Q: What surface does the binder cover on its target, 6,7-dimethyl-8-ribityllumazine synthase from Actinomycetota?

Target sequence: MSSYSEAEAQAYSGSLKVAENDAYVLVASRYNDFITRELIDGVTNGLKFYGASEKNIELVRVPGAMEIPLAAKWLAATGRYCAIICLGSVIRGATTHYEVVVNACSEGVARVGLESGVPTIFGVLTTENIEQAIERSEMTLGNKGHEFAATAIEMVALKRSI

Starting minibinder: QYNFKEYKDKYFFQTPSGNQLYSFSDGDKEIYLYKSRDYYALIEGNDSYDLTEEEFEELVKQFEEQ

A: Its strands and loops cover two stretches of target helix and loop. One carries Phe34, Arg37 and Glu38; the other carries hydrophobic Ile130 and Ile134 beside acidic Glu131, Glu135 and Glu138. All structures and outcomes here are computed, and none is measured. Each step makes replacements in the baseline, the best binder so far.

Q: The first step takes Pro16 to Lys and Ser48 to Thr. Loop residue Pro16 grazes target Glu138; Ser48, on strand 5, touches target Phe34 and hydrogen-bonds to its backbone. Would binding be better or worse?

A: Far better, by prediction, so both enter the baseline. Lys16 finds no lasting partner, while Thr48 adds packing and a backbone hydrogen bond with target Asp33. That suggests threonine helps, though neither replacement is tested alone.

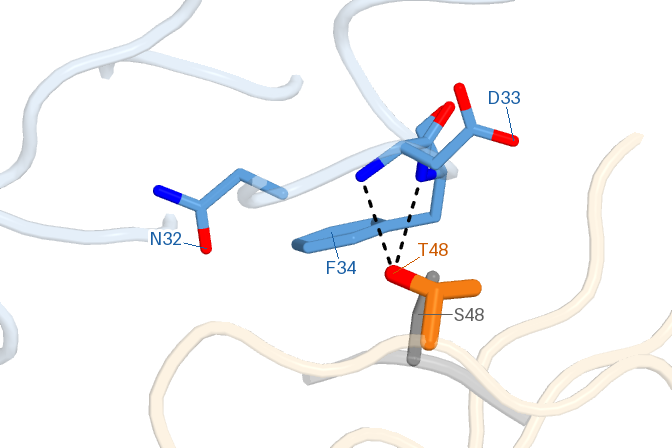
Ser48 to Thr beside target Asn32, Asp33 and Phe34, with the old side chain gray, the new orange and the target blue. In every panel, a dashed line is a polar contact in that particular model; the discussion ignores those that don't recur across predictions.

Q: Is binding impaired by Thr15 to Lys and Leu21 to Tyr? Thr15, on strand 1, hydrogen-bonds to target Glu138; Leu21, on strand 2, rests against target Ile130 and Ile134.

A: Yes, severely in the prediction. The binder shifts, Lys15 loses Glu138, and Tyr21 trades Ile130 for target Glu131. Both side chains may be too large.

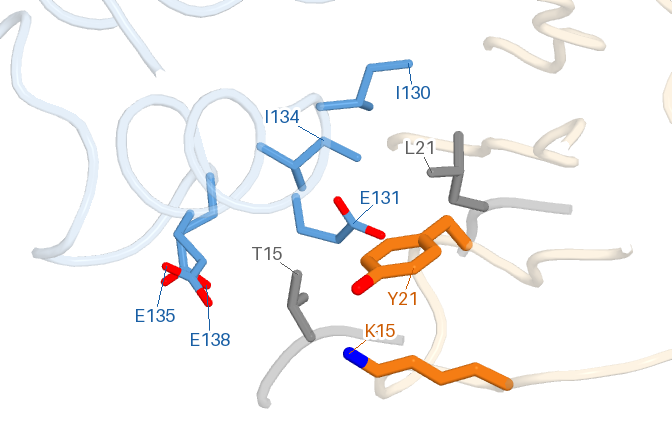
Leu21 to Tyr and Thr15 to Lys near target Ile130, Ile134 and Glu138.

Q: How do Ser17 to Gly, Asn19 to Ala and Tyr32 to His affect the favourability of binding? The first two hydrogen-bond to target Glu138; Tyr32, on strand 3, touches target Ile130.

A: It is predicted to rise, and all three are kept. Gly17's backbone bonds to target Glu138 and Thr140, Ala19 lies against Glu138, and His32 retains Ile130. Binder Tyr34 gains a hydrogen bond to target Glu38. Smaller residues may allow closer seating.

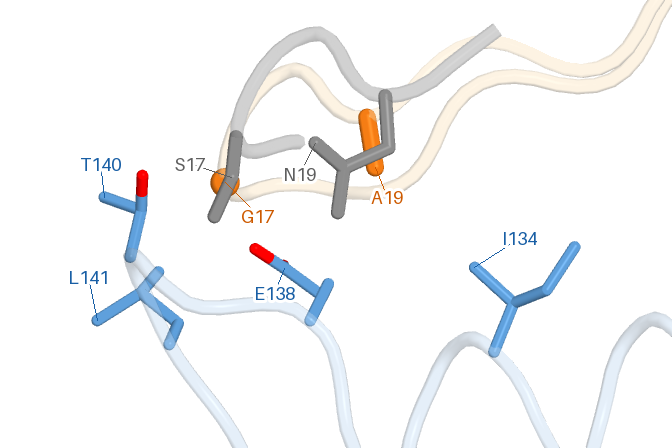
Ser17 to Gly and Asn19 to Ala near target Glu138 and Thr140.

Q: Would I regret ordering Thr15 to Gln, Arg37 to Tyr and Asn46 to Lys? Thr15 bonds to target Glu138, binder Arg37 touches target Met139, and Asn46 pairs backbones with target Asn32.

A: Probably; predicted binding is far worse. Lys46 keeps the pairing, but Tyr37 loses Met139, and neither Gln15 nor Gly17 bonds to Glu138. A long residue at 15 may disturb the neighbouring loop.

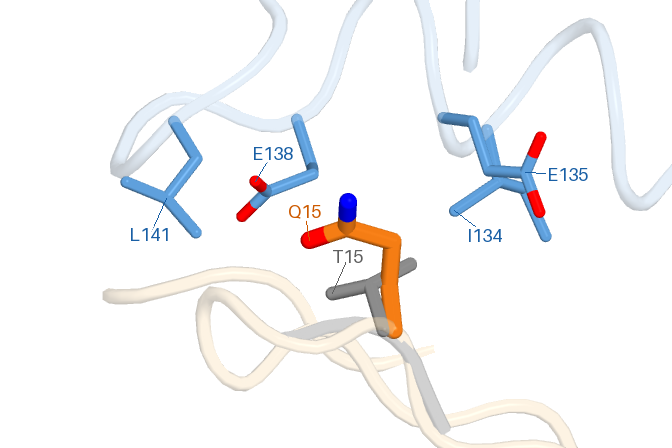
Thr15 to Gln near target Glu135 and Glu138.

Q: Would Ile43 to Val and Thr48 to Gln bind better or worse? Ile43, on strand 4, touches target Phe34; Thr48 bonds to the target backbone there and at Asp33.

A: Neither; predicted binding is about the same, and the baseline stays. Both still touch Phe34. The Asp33 bond and Asn46's pairing disappear, perhaps offset by new packing against target Ile134 and Glu38.

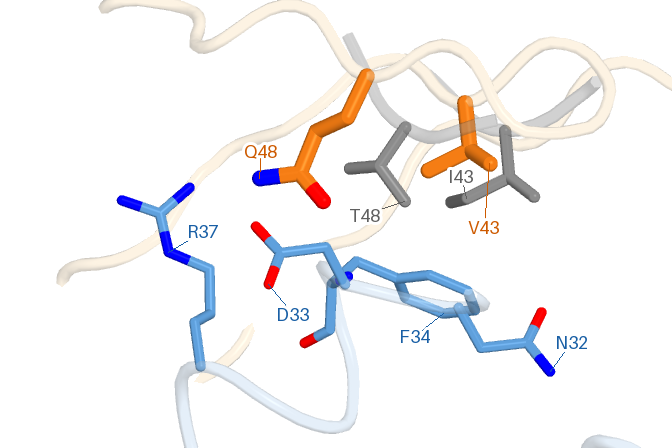
Thr48 to Gln and Ile43 to Val near target Asp33 and Phe34.

Q: Does restoring Lys16 to Pro, Ala19 to Asn and Thr48 to Ser impair binding? These currently brush target Leu141, touch Glu138, and bond to Asp33 and Phe34, respectively.

A: Yes, in the model. Ser48 loses Asp33, Asn19 meets target Ile134 instead of Glu138, and Gly17 lets go of target Thr140. Any of these could contribute.

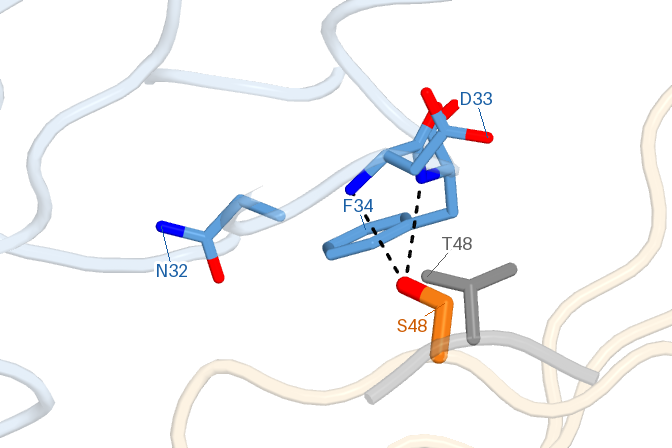
Thr48 to Ser beside target Asp33 and Phe34.

Q: How does favourability respond to Tyr34 to Phe, Ala41 to Gln and Asn46 to Gln? Tyr34 touches target Phe34 and Ile134 and bonds to Glu38; Ala41 grazes target Phe34; Asn46 pairs with target Asn32.

A: The computed favourability falls. Lacking a hydroxyl, the binder's new phenylalanine loses Glu38. Gln41 reaches target Phe34, but the backbone bonds from binder positions 46 and 48 to target Asn32 and Phe34 vanish. New salt bridges from binder Arg37 apparently cannot compensate.

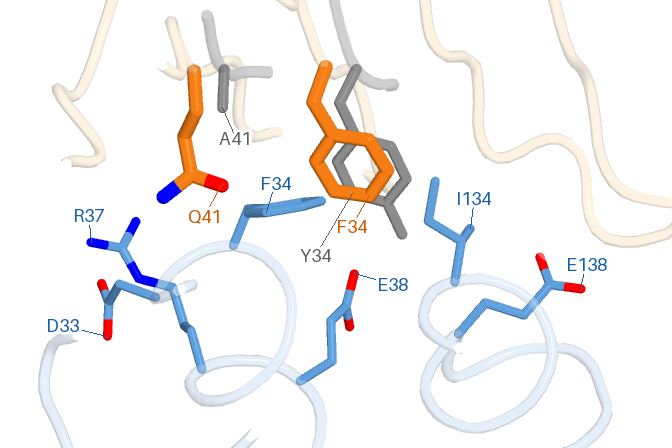
Tyr34 to Phe and Ala41 to Gln near target Phe34 and Glu38.

Q: Would I regret Lys16 to Leu, Ala41 to Asp and Ile43 to Met? Lys16 skims target Leu141; Ala41 lightly meets target Phe34, which Ile43 rests against.

A: Probably; modelled binding worsens. Binder Asp41 forms a salt bridge with target Arg37, and Met43 keeps Phe34, but binder Tyr39 loses both those partners and His32 leaves target Ile130. The bridge may come at its neighbours' expense.

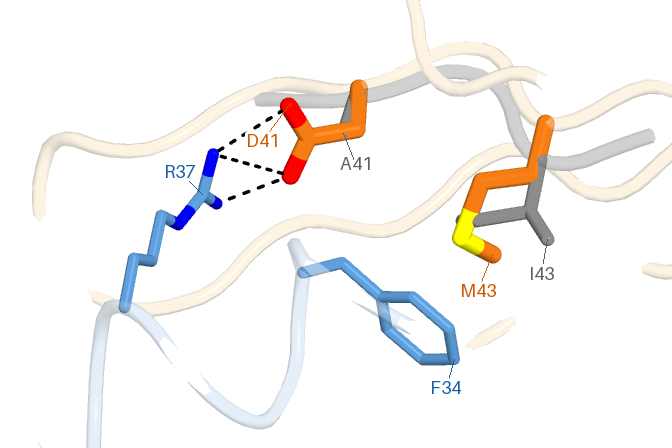
Ile43 to Met and Ala41 to Asp near target Phe34 and Arg37.

Q: Better or worse with Phe13 to Asn, Gly17 to Leu and Ile43 to Phe? Phe13 covers target Glu131, Ile134 and Glu135; Gly17 bonds to target Glu138 and Thr140; Ile43 touches target Phe34.

A: Far worse in the prediction, with no reliable placement of the binder. Losing a broad ring while adding bulk elsewhere could be responsible.

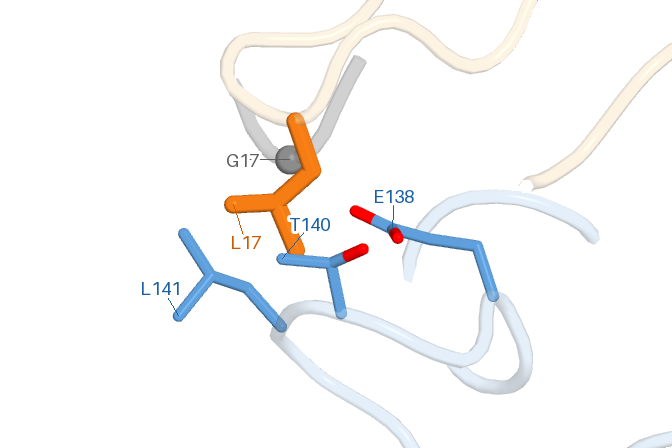
Gly17 to Leu, overlaid on the baseline pose, near target Glu138, Thr140 and Leu141.

Q: Is binding impaired by Phe13 to Lys, Gly18 to Arg and Ile43 to Tyr? Phe13 and Ile43 sit as before, and Gly18 grazes target Glu138.

A: Yes, heavily by prediction. The binder's position is again uncertain, so contacts offer no explanation. Both steps remove the ring at 13 and add one at 43.

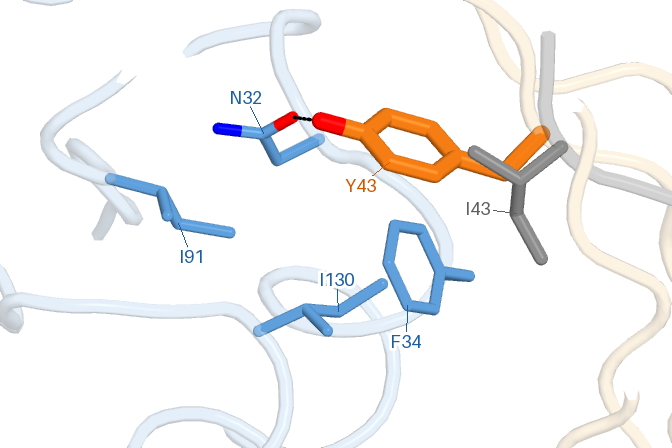
Ile43 to Tyr near target Asn32, Phe34, Ile91 and Ile130.

Q: What happens to favourability with Tyr11 to Arg, Thr15 to Ser and Ile43 to Val? Tyr11 and Thr15 hydrogen-bond to target Glu131 and Glu138, respectively; Ile43 touches target Phe34.

A: It is expected to go up, and these join the baseline. Arg11 forms a salt bridge with Glu131, Ser15 and Val43 keep their partners, and Lys16's backbone bonds to target Glu135. Charge pairing plausibly helps, though its share is unknown.

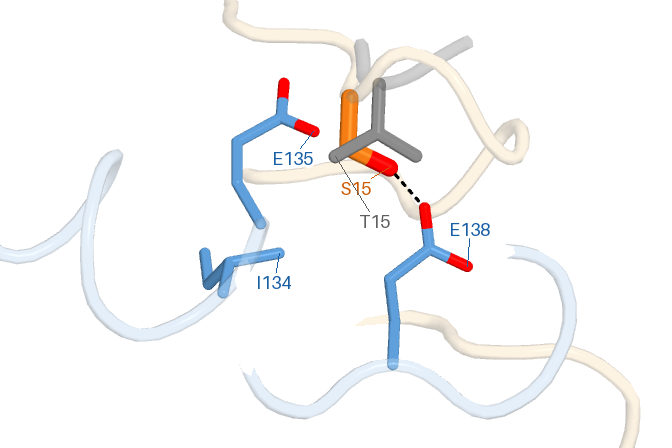
Thr15 to Ser near target Ile134, Glu135 and Glu138.

Q: Would I regret Phe13 to Arg, Thr48 to Glu and Asp50 to Leu? Phe13 covers target Glu131, Ile134 and Glu135; Thr48 holds target Asp33 and Phe34; Asp50 forms a salt bridge with target Arg37.

A: Probably; predicted binding drops sharply. Arg13 bridges to Glu131 but abandons Ile134 and Glu135, Glu48 keeps its contacts, and Leu50 loses Arg37. The lost packing and charge pair likely outweigh the gain.

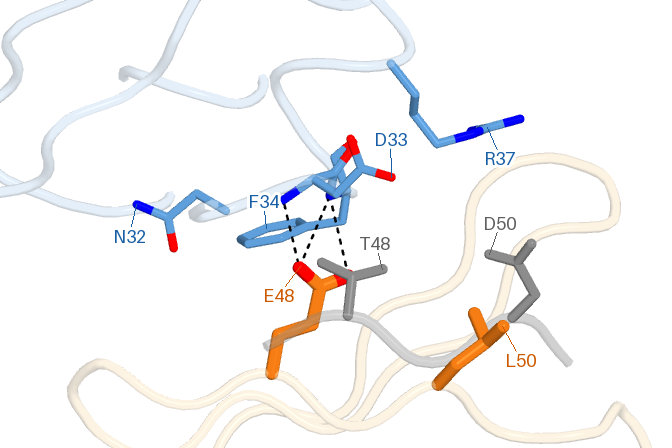
Thr48 to Glu and Asp50 to Leu near target Asp33, Phe34 and Arg37.

Q: Would Lys10 to Arg and Leu42 to Ile bind better or worse? Neither strand residue has a lasting target partner.

A: About the same, by prediction, so neither is kept. Both conservative replacements remain out of contact.

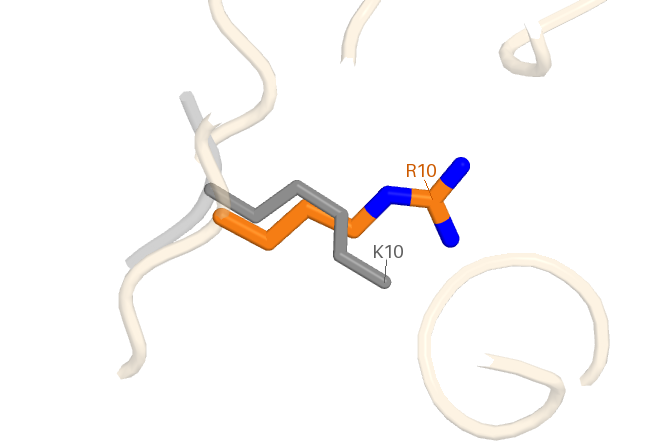
Lys10 to Arg, with no target residue close enough to draw.

Q: Do Leu21 to Phe and Ala41 to Arg impair binding? Leu21 touches target Ile130 and Ile134; Ala41 now has no regular partner.

A: Yes, in the model. Phe21 additionally reaches target Phe34, but His32 loses Ile130, and Arg41 sits near target Arg37. Crowding and charge repulsion are both plausible.

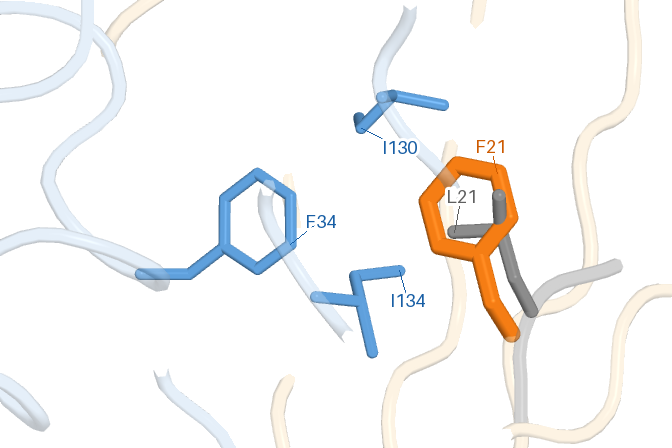
Leu21 to Phe among target Phe34, Ile130 and Ile134.

Q: How is favourability affected by Lys16 to Pro, Leu21 to Phe and Arg37 to Lys? Lys16 bonds to target Glu135, Leu21 touches the target isoleucines, and binder Arg37 touches target Met139.

A: It is predicted to fall steeply. Proline has no backbone NH to donate to Glu135, Lys37 loses Met139, and His32 again leaves target Ile130, suggesting that Phe21 crowds it.

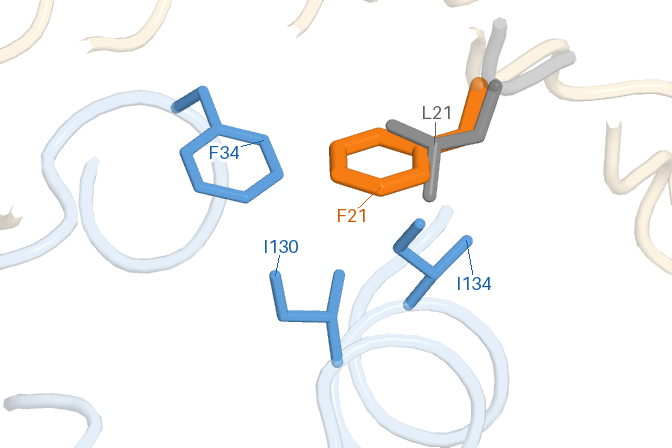
Leu21 to Phe beside target Phe34, Ile130 and Ile134.

Q: Would I regret Phe4 to Leu, Gln20 to Lys and Arg37 to Lys? Only binder Arg37 has a consistent partner, target Met139.

A: Not really; predicted binding is about level, and the baseline stands. None of the new residues holds the target, and Lys16 loses target Glu135. Those contacts seem dispensable, which points toward Phe21 or proline's rigidity in the previous step.

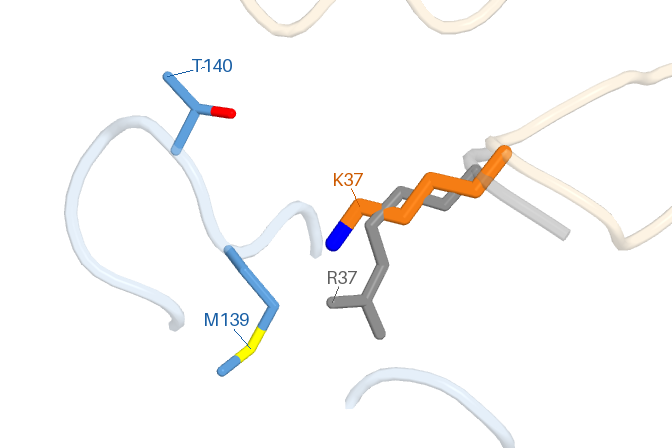
Binder Arg37 to Lys near target Met139 and Thr140.

Q: Better or worse with Gln20 to Lys and Leu42 to Ile? Neither engages the target.

A: Much the same in the prediction, presumably because both stay out of contact. Neither is kept.

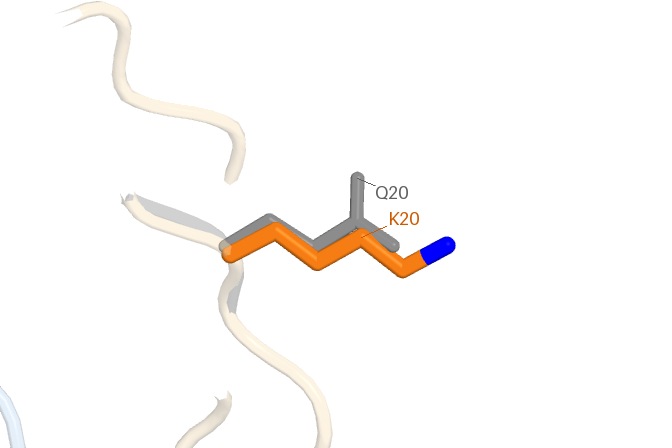
Gln20 to Lys, with no target residue near enough to show.

Q: Which design is best overall?

A: The baseline carrying Arg11, Ser15, Lys16, Gly17, Ala19, His32, Val43 and Thr48. It has a confidently modelled interface and is predicted to bind far better than the start.

Final sequence: QYNFKEYKDKRFFQSKGGAQLYSFSDGDKEIHLYKSRDYYALVEGNDTYDLTEEEFEELVKQFEEQ

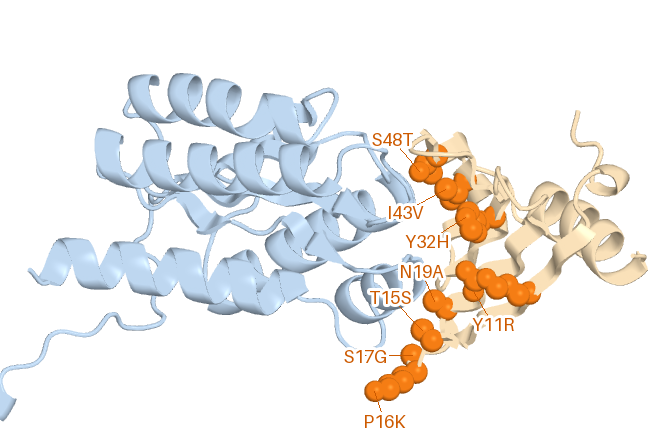
The final complex, with the target pale blue, the binder pale orange and side chains differing from the start as orange spheres.

Q: What does this target want from a binder?

A: Allowing that replacements come in groups, the predictions favor Phe13 and Leu21 against target Ile134, with Leu21 and His32 meeting Ile130. Along the target's glutamates, they favor positive Arg11 by Glu131, and a short hydroxyl side chain at 15 with tiny residues at 17 and 19 around Glu138.

Around target Phe34, they favor Tyr34 bonding to target Glu38, valine or isoleucine at 43, and Asn46 and Thr48 holding the target backbone, with Asp50 opposite target Arg37. They weigh against losing the ring at 13, long side chains at 15, proline at 16, rings at 21 or 43, and anything larger than alanine at 41.